The target is a DNA ligase D 3'-phosphoesterase domain-containing protein.

Target sequence: MPIFVIQEHHARSNHWDFRLEKNKKLKSWAITKTPPKSKNVKRLAIQTPDHPYSYRNFEGEIKEGYGKGIVKIWDKGKYELDSWKKDKIVFHLNGNKLKGKYVLLKTNYGKAKNGWLFFKIK

Starting nanobody, numbered sequentially along the chain: EVQLLESGGGEVQPGGSLRLSCAASGFTKTPLSSSWYRQAPGKQREWVSTIFIGDLTSYAESVKGRFTISRDNAKNTLYLQMSSLRAEDTAVYYCATWGFGGYGGLGGFKSYWGQGTLVTVKP

Here is the predicted structure of the unmutated complex.
Amino acid sequence: MPIFVIQEHHARSNHWDFRLEKNKKLKSWAITKTPPKSKNVKRLAIQTPDHPYSYRNFEGEIKEGYGKGIVKIWDKGKYELDSWKKDKIVFHLNGNKLKGKYVLLKTNYGKAKNGWLFFKIK
Amino acid sequence: EVQLLESGGGEVQPGGSLRLSCAASGFTKTPLSSSWYRQAPGKQREWVSTIFIGDLTSYAESVKGRFTISRDNAKNTLYLQMSSLRAEDTAVYYCATWGFGGYGGLGGFKSYWGQGTLVTVKP
């Protein structure tokens, strides 16, 4: 029954937050391009701090400051875990936009030390 | 280019109150989360509290009910309201923020830290 959610943050520059429920928390990655809907599209995803499970449904407007913009849910659903290893997570998404087998794979690409590749394989 | 500057530390008697501030500049997007940490002399840095986008908050068990984290988005300032202070709350308090800063792009997406402000609760 674990859930996933992707929250889109519309601001001066857009990003998407991909979250997987694990142990009653949301493991989280930030992505600055549209999440991968098709095979052979790989996105750099930066692992961010865990969020509380209660954040899974957050939508709202932030009216002032650097955070000004709108947060909305871009996709959500359940996921089925294949494996969760330190450097590689393999899972199946059943969302409205993202369906199929996906991988998060740790990478040294770019300068971010919490970088992962997020992509669909089936 | 990202700067976090804490203020509001000082000396206080047990049971007293202080409000810490952390002014932020140089972020290019909403910080994903903002936190307070503290480090007592000779001890490891410990997490105190976090506020997320949308004002969801969480607290270390040792400070629940006594400390309140908040944020003023118009001023890009993080606060920690501390009450019912105890000797064991004596520490340097740091703010830390996960967000997009500096040049931009994914290289600037990380945790940023201030230099700290000292809180002393006298015996």

All the structures and outcomes described here are computed predictions, and none has been measured in an experiment.

## Phe52 to Ala

The starting nanobody is the first baseline. It has no reliable placement on the target, so the contacts of its CDR2 residue Phe52 are unknown. Is Phe52 to Ala likely to harm binding? Yes, it is predicted to.

The variant cannot be placed reliably either. Alanine removes the aromatic ring, which suggests that the ring contributes something.

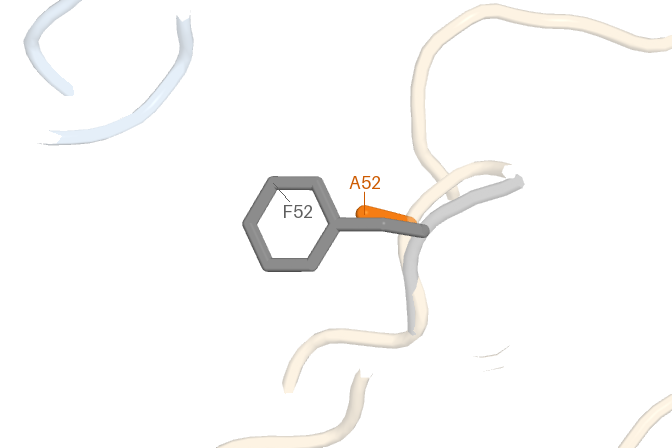
Phe52 to Ala, with the old side chain gray and the new one orange; target residues, blue in these close-ups, are too distant to appear here. These views use one predicted model apiece and draw its polar contacts as dashes; the description keeps to bonds found in a majority of the models.

## Gly54 to Leu

Gly54, also in CDR2, has no known partner. Is the Gly54 to Leu variant worth pursuing? No, it is predicted to bind worse.

Its pose remains uncertain. The loop may need glycine's flexibility or small size, but there are no contacts to confirm that.

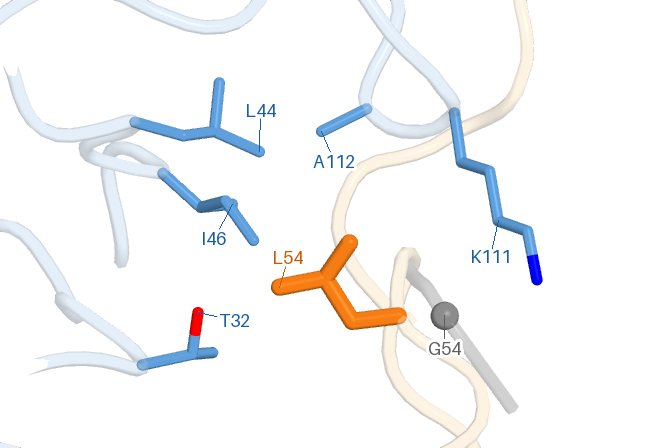
Gly54 to Leu, overlaid beside target Thr32, Leu44, Ile46, Lys111 and Ala112.

## Phe27 to Ile

In CDR1, the contacts of Phe27 are likewise unresolved. Is binding lost with Phe27 to Ile? Yes, predicted binding declines.

No dependable pose emerges. Both side chains are hydrophobic, so the ring's size or flat shape may be what matters.

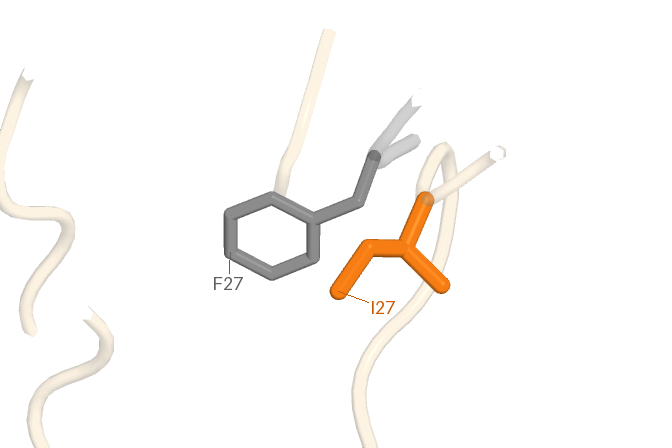
Phe27 to Ile, with no target residue near enough to draw.

## Leu56 to Ile

Leu56 is a CDR2 residue with no assignable contacts. Is Leu56 to Ile likely to be harmful? No, it looks about neutral in the prediction, and the baseline keeps leucine.

Ile56 rests against target Tyr55. The two side chains are equally large and similarly greasy, which probably lets either serve.

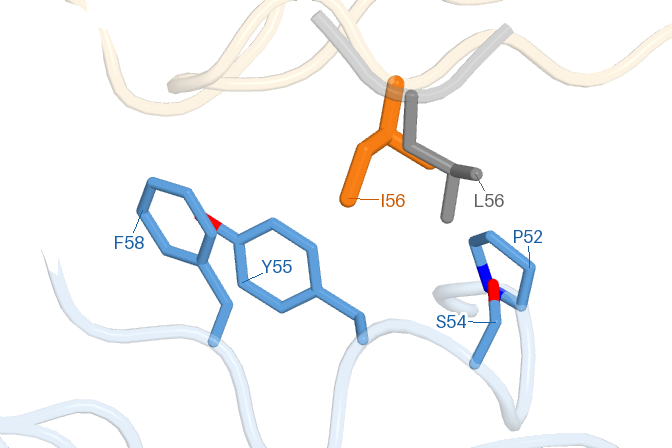
Leu56 to Ile, with target Pro52, Ser54, Tyr55 and Phe58.

## Phe52 to Ile

Back in CDR2, the partners of Phe52 are still unknown. Is Phe52 to Ile worth pursuing? No, modelled binding is weaker.

The variant has no trustworthy pose. With both alanine and isoleucine falling short, hydrophobicity alone seems insufficient here.

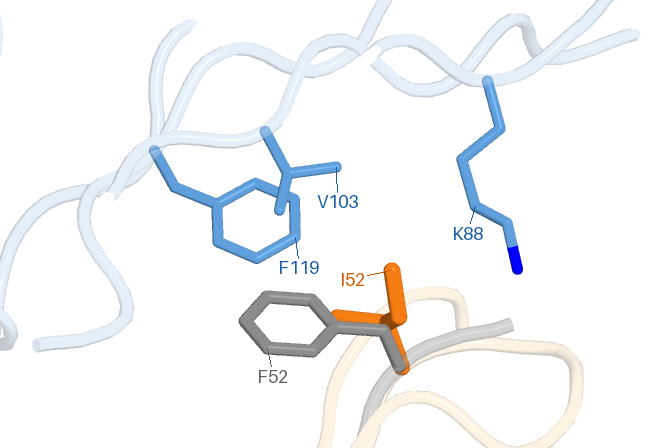
Phe52 to Ile, overlaid beside target Lys88, Val103 and Phe119.

## Ser33 to Trp

Ser33 is a small CDR1 residue whose contacts are unresolved. Is binding lost with Ser33 to Trp? Yes, it is expected to decline.

The placement stays uncertain, so it is only a guess that tryptophan is too bulky for the space.

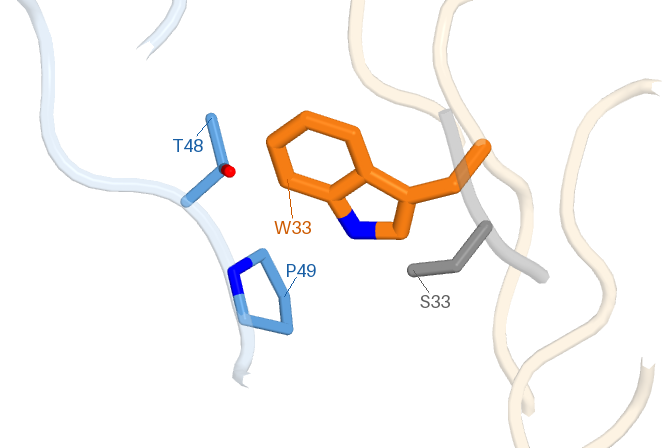
Ser33 to Trp, with target Thr48 and Pro49.

## Phe100 to Ile

Phe100 sits in CDR3, with no established partners. Is Phe100 to Ile likely to hurt binding? No, predicted binding is about the same, and phenylalanine stays.

There is still no firm pose, but in this background a hydrophobic side chain without a ring appears adequate.

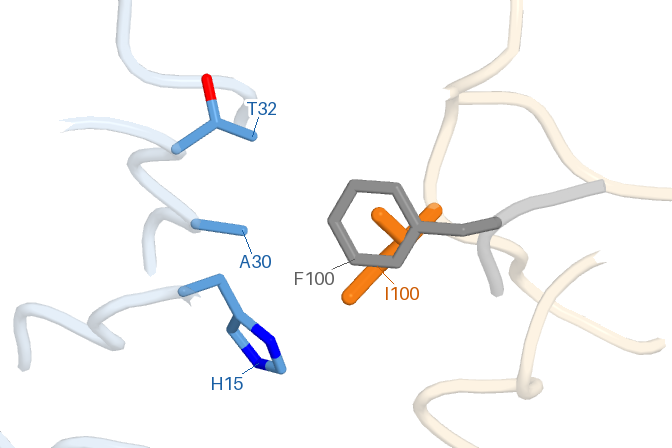
Phe100 to Ile, with target His15, Ala30 and Thr32.

## Phe100 to Glu

Phe100 to Glu puts a negative charge at the same unresolved CDR3 position. Is this variant worth pursuing? No, it is computed to bind worse.

Its contacts cannot be read. Since isoleucine is tolerated and glutamate is not, the position probably prefers a nonpolar side chain.

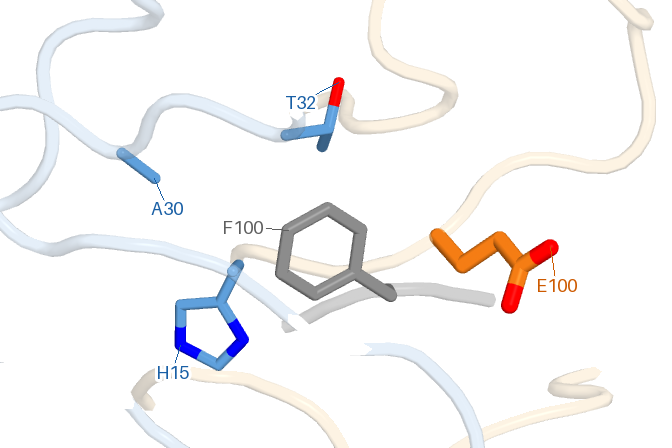
Phe100 to Glu, with target His15, Ala30 and Thr32.

## Gly26 to Tyr

Gly26 opens CDR1, and what it touches is unclear. Does binding suffer with Gly26 to Tyr? Yes, the prediction is weaker.

No reliable pose explains why. Glycine may allow a backbone shape that tyrosine resists.

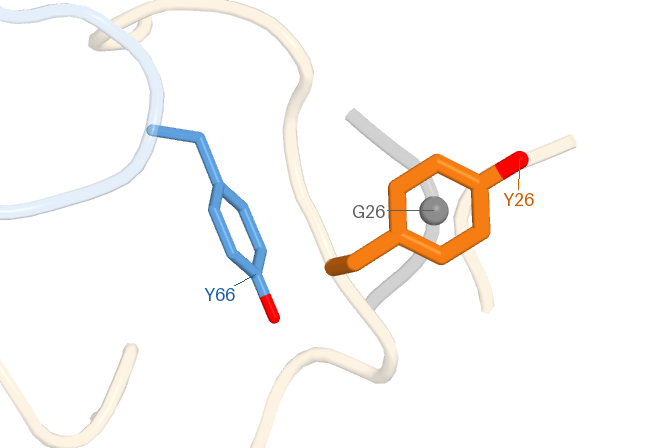
Gly26 to Tyr, overlaid beside target Tyr66.

## Pro31 to Gly

Pro31, in the middle of CDR1, has no known contacts. Is Pro31 to Gly likely to be harmful? No, it is predicted to help, and this variant becomes the baseline.

The nanobody now has a readable pose, in which Gly31 only grazes target His9 and His15. So little direct contact suggests that the gain comes from releasing proline's constraint on the loop.

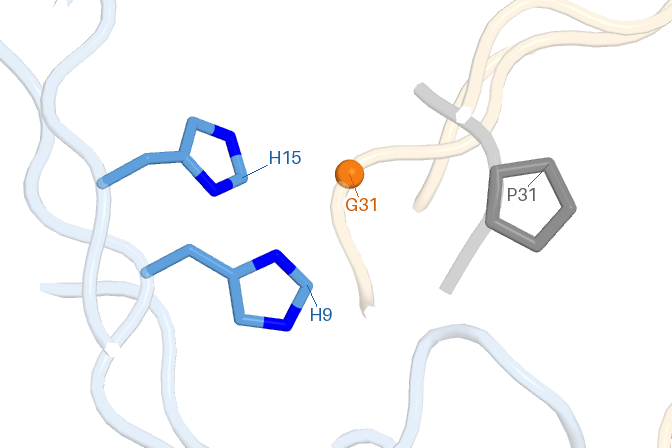
Pro31 to Gly, overlaid beside target His9 and His15.

## Phe52 to Asn

In the new baseline, the binder's Phe52 lies against target His51 and Pro52. Is Phe52 to Asn worth pursuing? No, predicted binding is far worse.

The reliable pose disappears. A small polar amide is probably a poor substitute for an aromatic face against those two target rings, a reading that also fits the alanine and isoleucine variants.

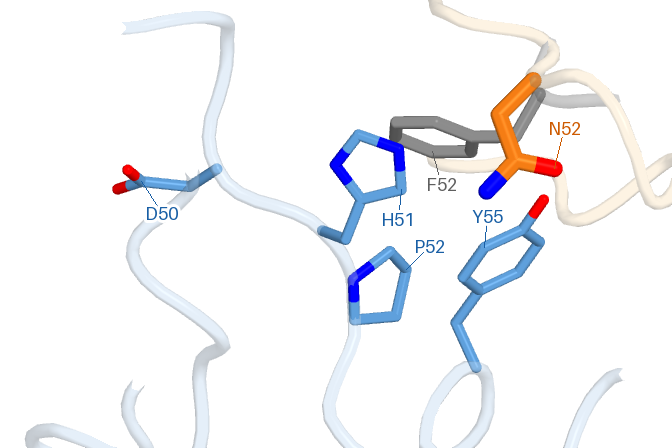
Phe52 to Asn, overlaid beside target Asp50, His51, Pro52 and Tyr55.

## Gly107 to Ala

Gly107 in CDR3 just brushes target Gly110. Is binding lost with Gly107 to Ala? No, modelled binding improves, and Ala107 joins Gly31 in the baseline.

Ala107 makes no consistent contact with the target, although framework Asn76 now meets target Gly65. Alanine may steady the loop, but the local contacts do not explain the gain.

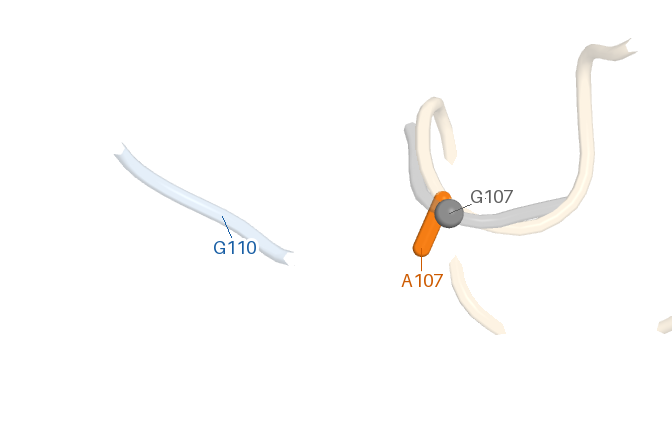
Gly107 to Ala, with target Gly110.

## Thr28 to Tyr

Thr28 in CDR1 has no lasting contact with the target. Is Thr28 to Tyr likely to harm binding? No, it is predicted to be beneficial, and the edit is carried into the baseline.

Tyr28 lies against target Arg12 and makes a backbone hydrogen bond to it. The binder's Thr30 also gains a hydrogen bond to the backbone of target Gly67. An aromatic ring suits arginine's long side chain and flat charged tip, and that pairing may help seat the loop.

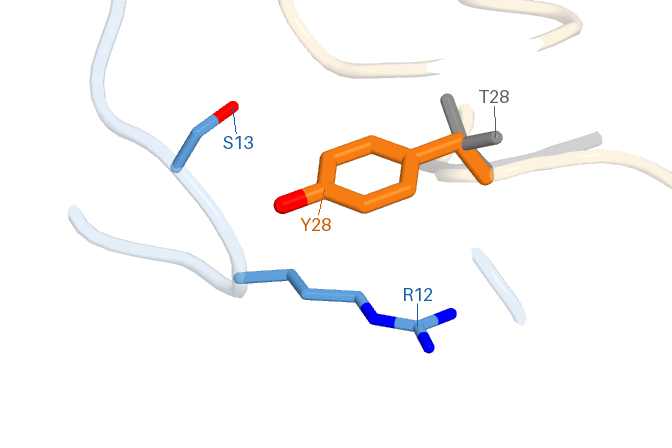
Thr28 to Tyr, with target Arg12 and Ser13.

## Gly101 to Trp

Gly101 in CDR3 has no steady partner on the target. Is the Gly101 to Trp variant worth pursuing? No, it is expected to bind far worse.

The nanobody can no longer be placed with confidence. The large ring may crowd the interface, or the loop may depend on glycine's flexibility. Either way, a residue without contacts is not necessarily free to change.

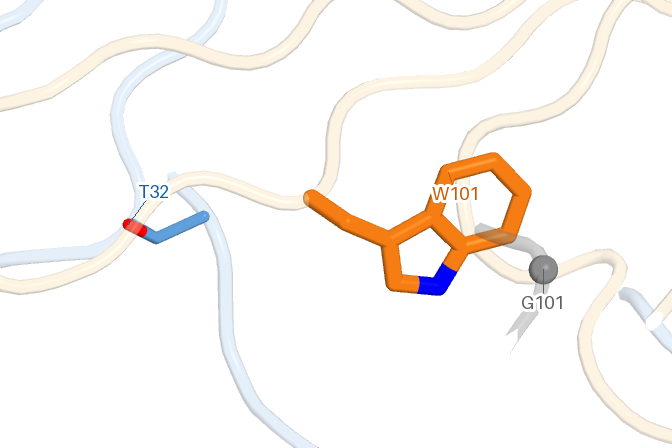
Gly101 to Trp, overlaid beside target Thr32.

## Phe100 to Tyr

The binder's Phe100 now nestles against target His15 and Thr32. Is binding lost with Phe100 to Tyr? Yes, computed binding declines.

Tyr100 holds no steady target contact. In CDR1, Lys29 and Leu32 pick up packing against target His15, but Tyr28 loses its hydrogen bond to target Arg12, and Thr30 loses those to target Tyr66 and Gly67. As with glutamate, added polarity seems unwelcome here, and its effects appear to reach another loop.

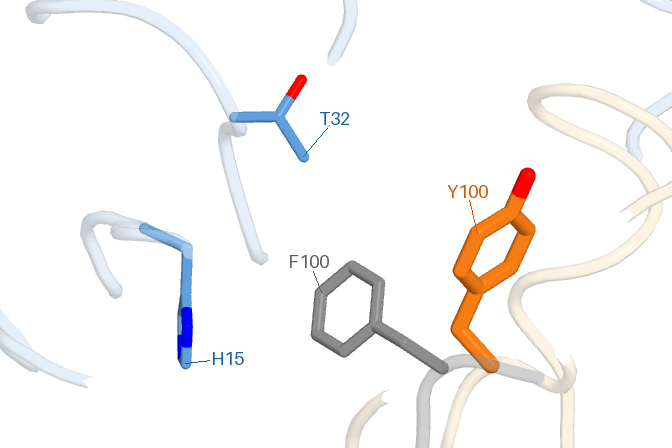
Phe100 to Tyr, with target His15 and Thr32.

## Ser33 to Thr

The binder's Ser33 makes only glancing contact with target Pro49. Is Ser33 to Thr likely to be harmful? No, it is predicted to be roughly neutral, and the baseline keeps serine.

Thr33 sits more fully against that proline. However, binder Tyr28 loses its hydrogen bond to target Arg12, while CDR3's Phe100 and Phe109 lose their packing against target His15 and Ile46, respectively. The gain and losses may cancel.

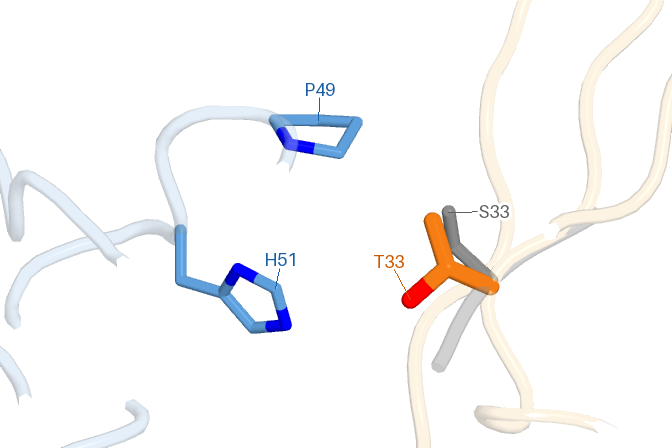
Ser33 to Thr, with target Pro49 and His51.

## Tyr28 to Ser

The binder's Tyr28 holds target Arg12 through packing and a backbone hydrogen bond. Is Tyr28 to Ser worth pursuing? No, predicted binding falls sharply.

The pose shifts, leaving Ser28 skimming target Gly65 and Tyr66. In CDR1, Gly26 loses its hydrogen bond to target Tyr66, and Lys29 loses those to target Ser13 and His15. Binder Thr30 gains packing against target Glu64 and Gly65, as does binder Leu32 against target Tyr66, without making up the loss. Both serine and threonine trail tyrosine, suggesting that its ring helps position CDR1.

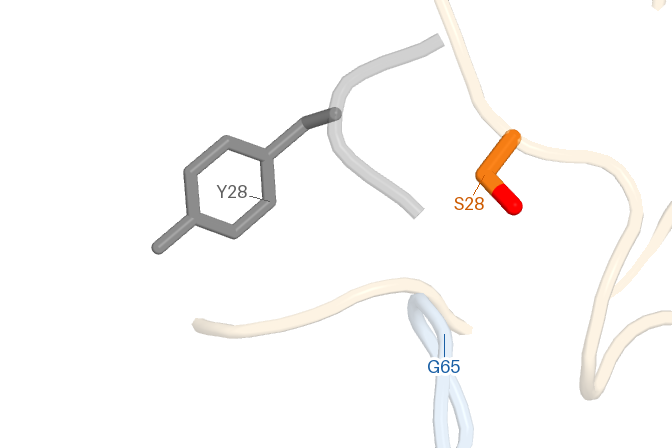
Tyr28 to Ser, overlaid beside target Gly65.

## The overall picture

The best design combines Pro31 to Gly, Gly107 to Ala and Thr28 to Tyr. It is predicted to bind far better than the start, with moderate confidence in the modelled interface.

Its sequence: EVQLLESGGGEVQPGGSLRLSCAASGFYKTGLSSSWYRQAPGKQREWVSTIFIGDLTSYAESVKGRFTISRDNAKNTLYLQMSSLRAEDTAVYYCATWGFGGYGGLAGFKSYWGQGTLVTVKP

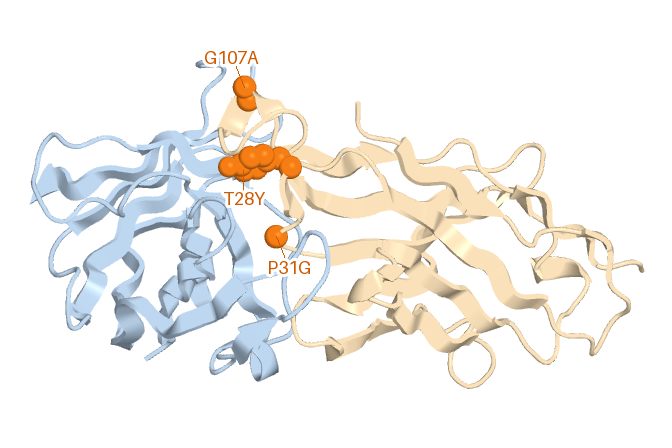
The final complex, with the target pale blue, the binder pale orange and side chains that differ from the start as orange spheres.

The predictions favor a CDR1 that bridges two parts of the target. Binder Tyr28 and Lys29 engage target Arg12, Ser13 and His15, while binder Gly26, Phe27 and Thr30 gather around target Tyr66. Framework Asn73, Ala74 and Asn76 add contacts along target Glu64 to Tyr66. In CDR1, the preferred choices are aromatic rings at 27 and 28, glycine at 26 and 31, and a small side chain at 33.

Elsewhere, the modelled interface relies largely on hydrophobic binder residues. In CDR2, Phe52 outperforms every replacement tried and meets target His51 and Pro52, Ile53 meets target Ile62, and either leucine or isoleucine at 56 suits target Tyr55. In CDR3, position 100 favors a nonpolar side chain by target His15 and Thr32. The same loop's Trp98, Leu106 and Phe109 cover a patch including target Leu44, Ile46, Thr48 and Pro49, though no variant tests them.

The predictions argue against giving up the binder's rings at 27, 28 or 52, adding polarity at 100, or putting bulky side chains at 26, 33, 54 or 101.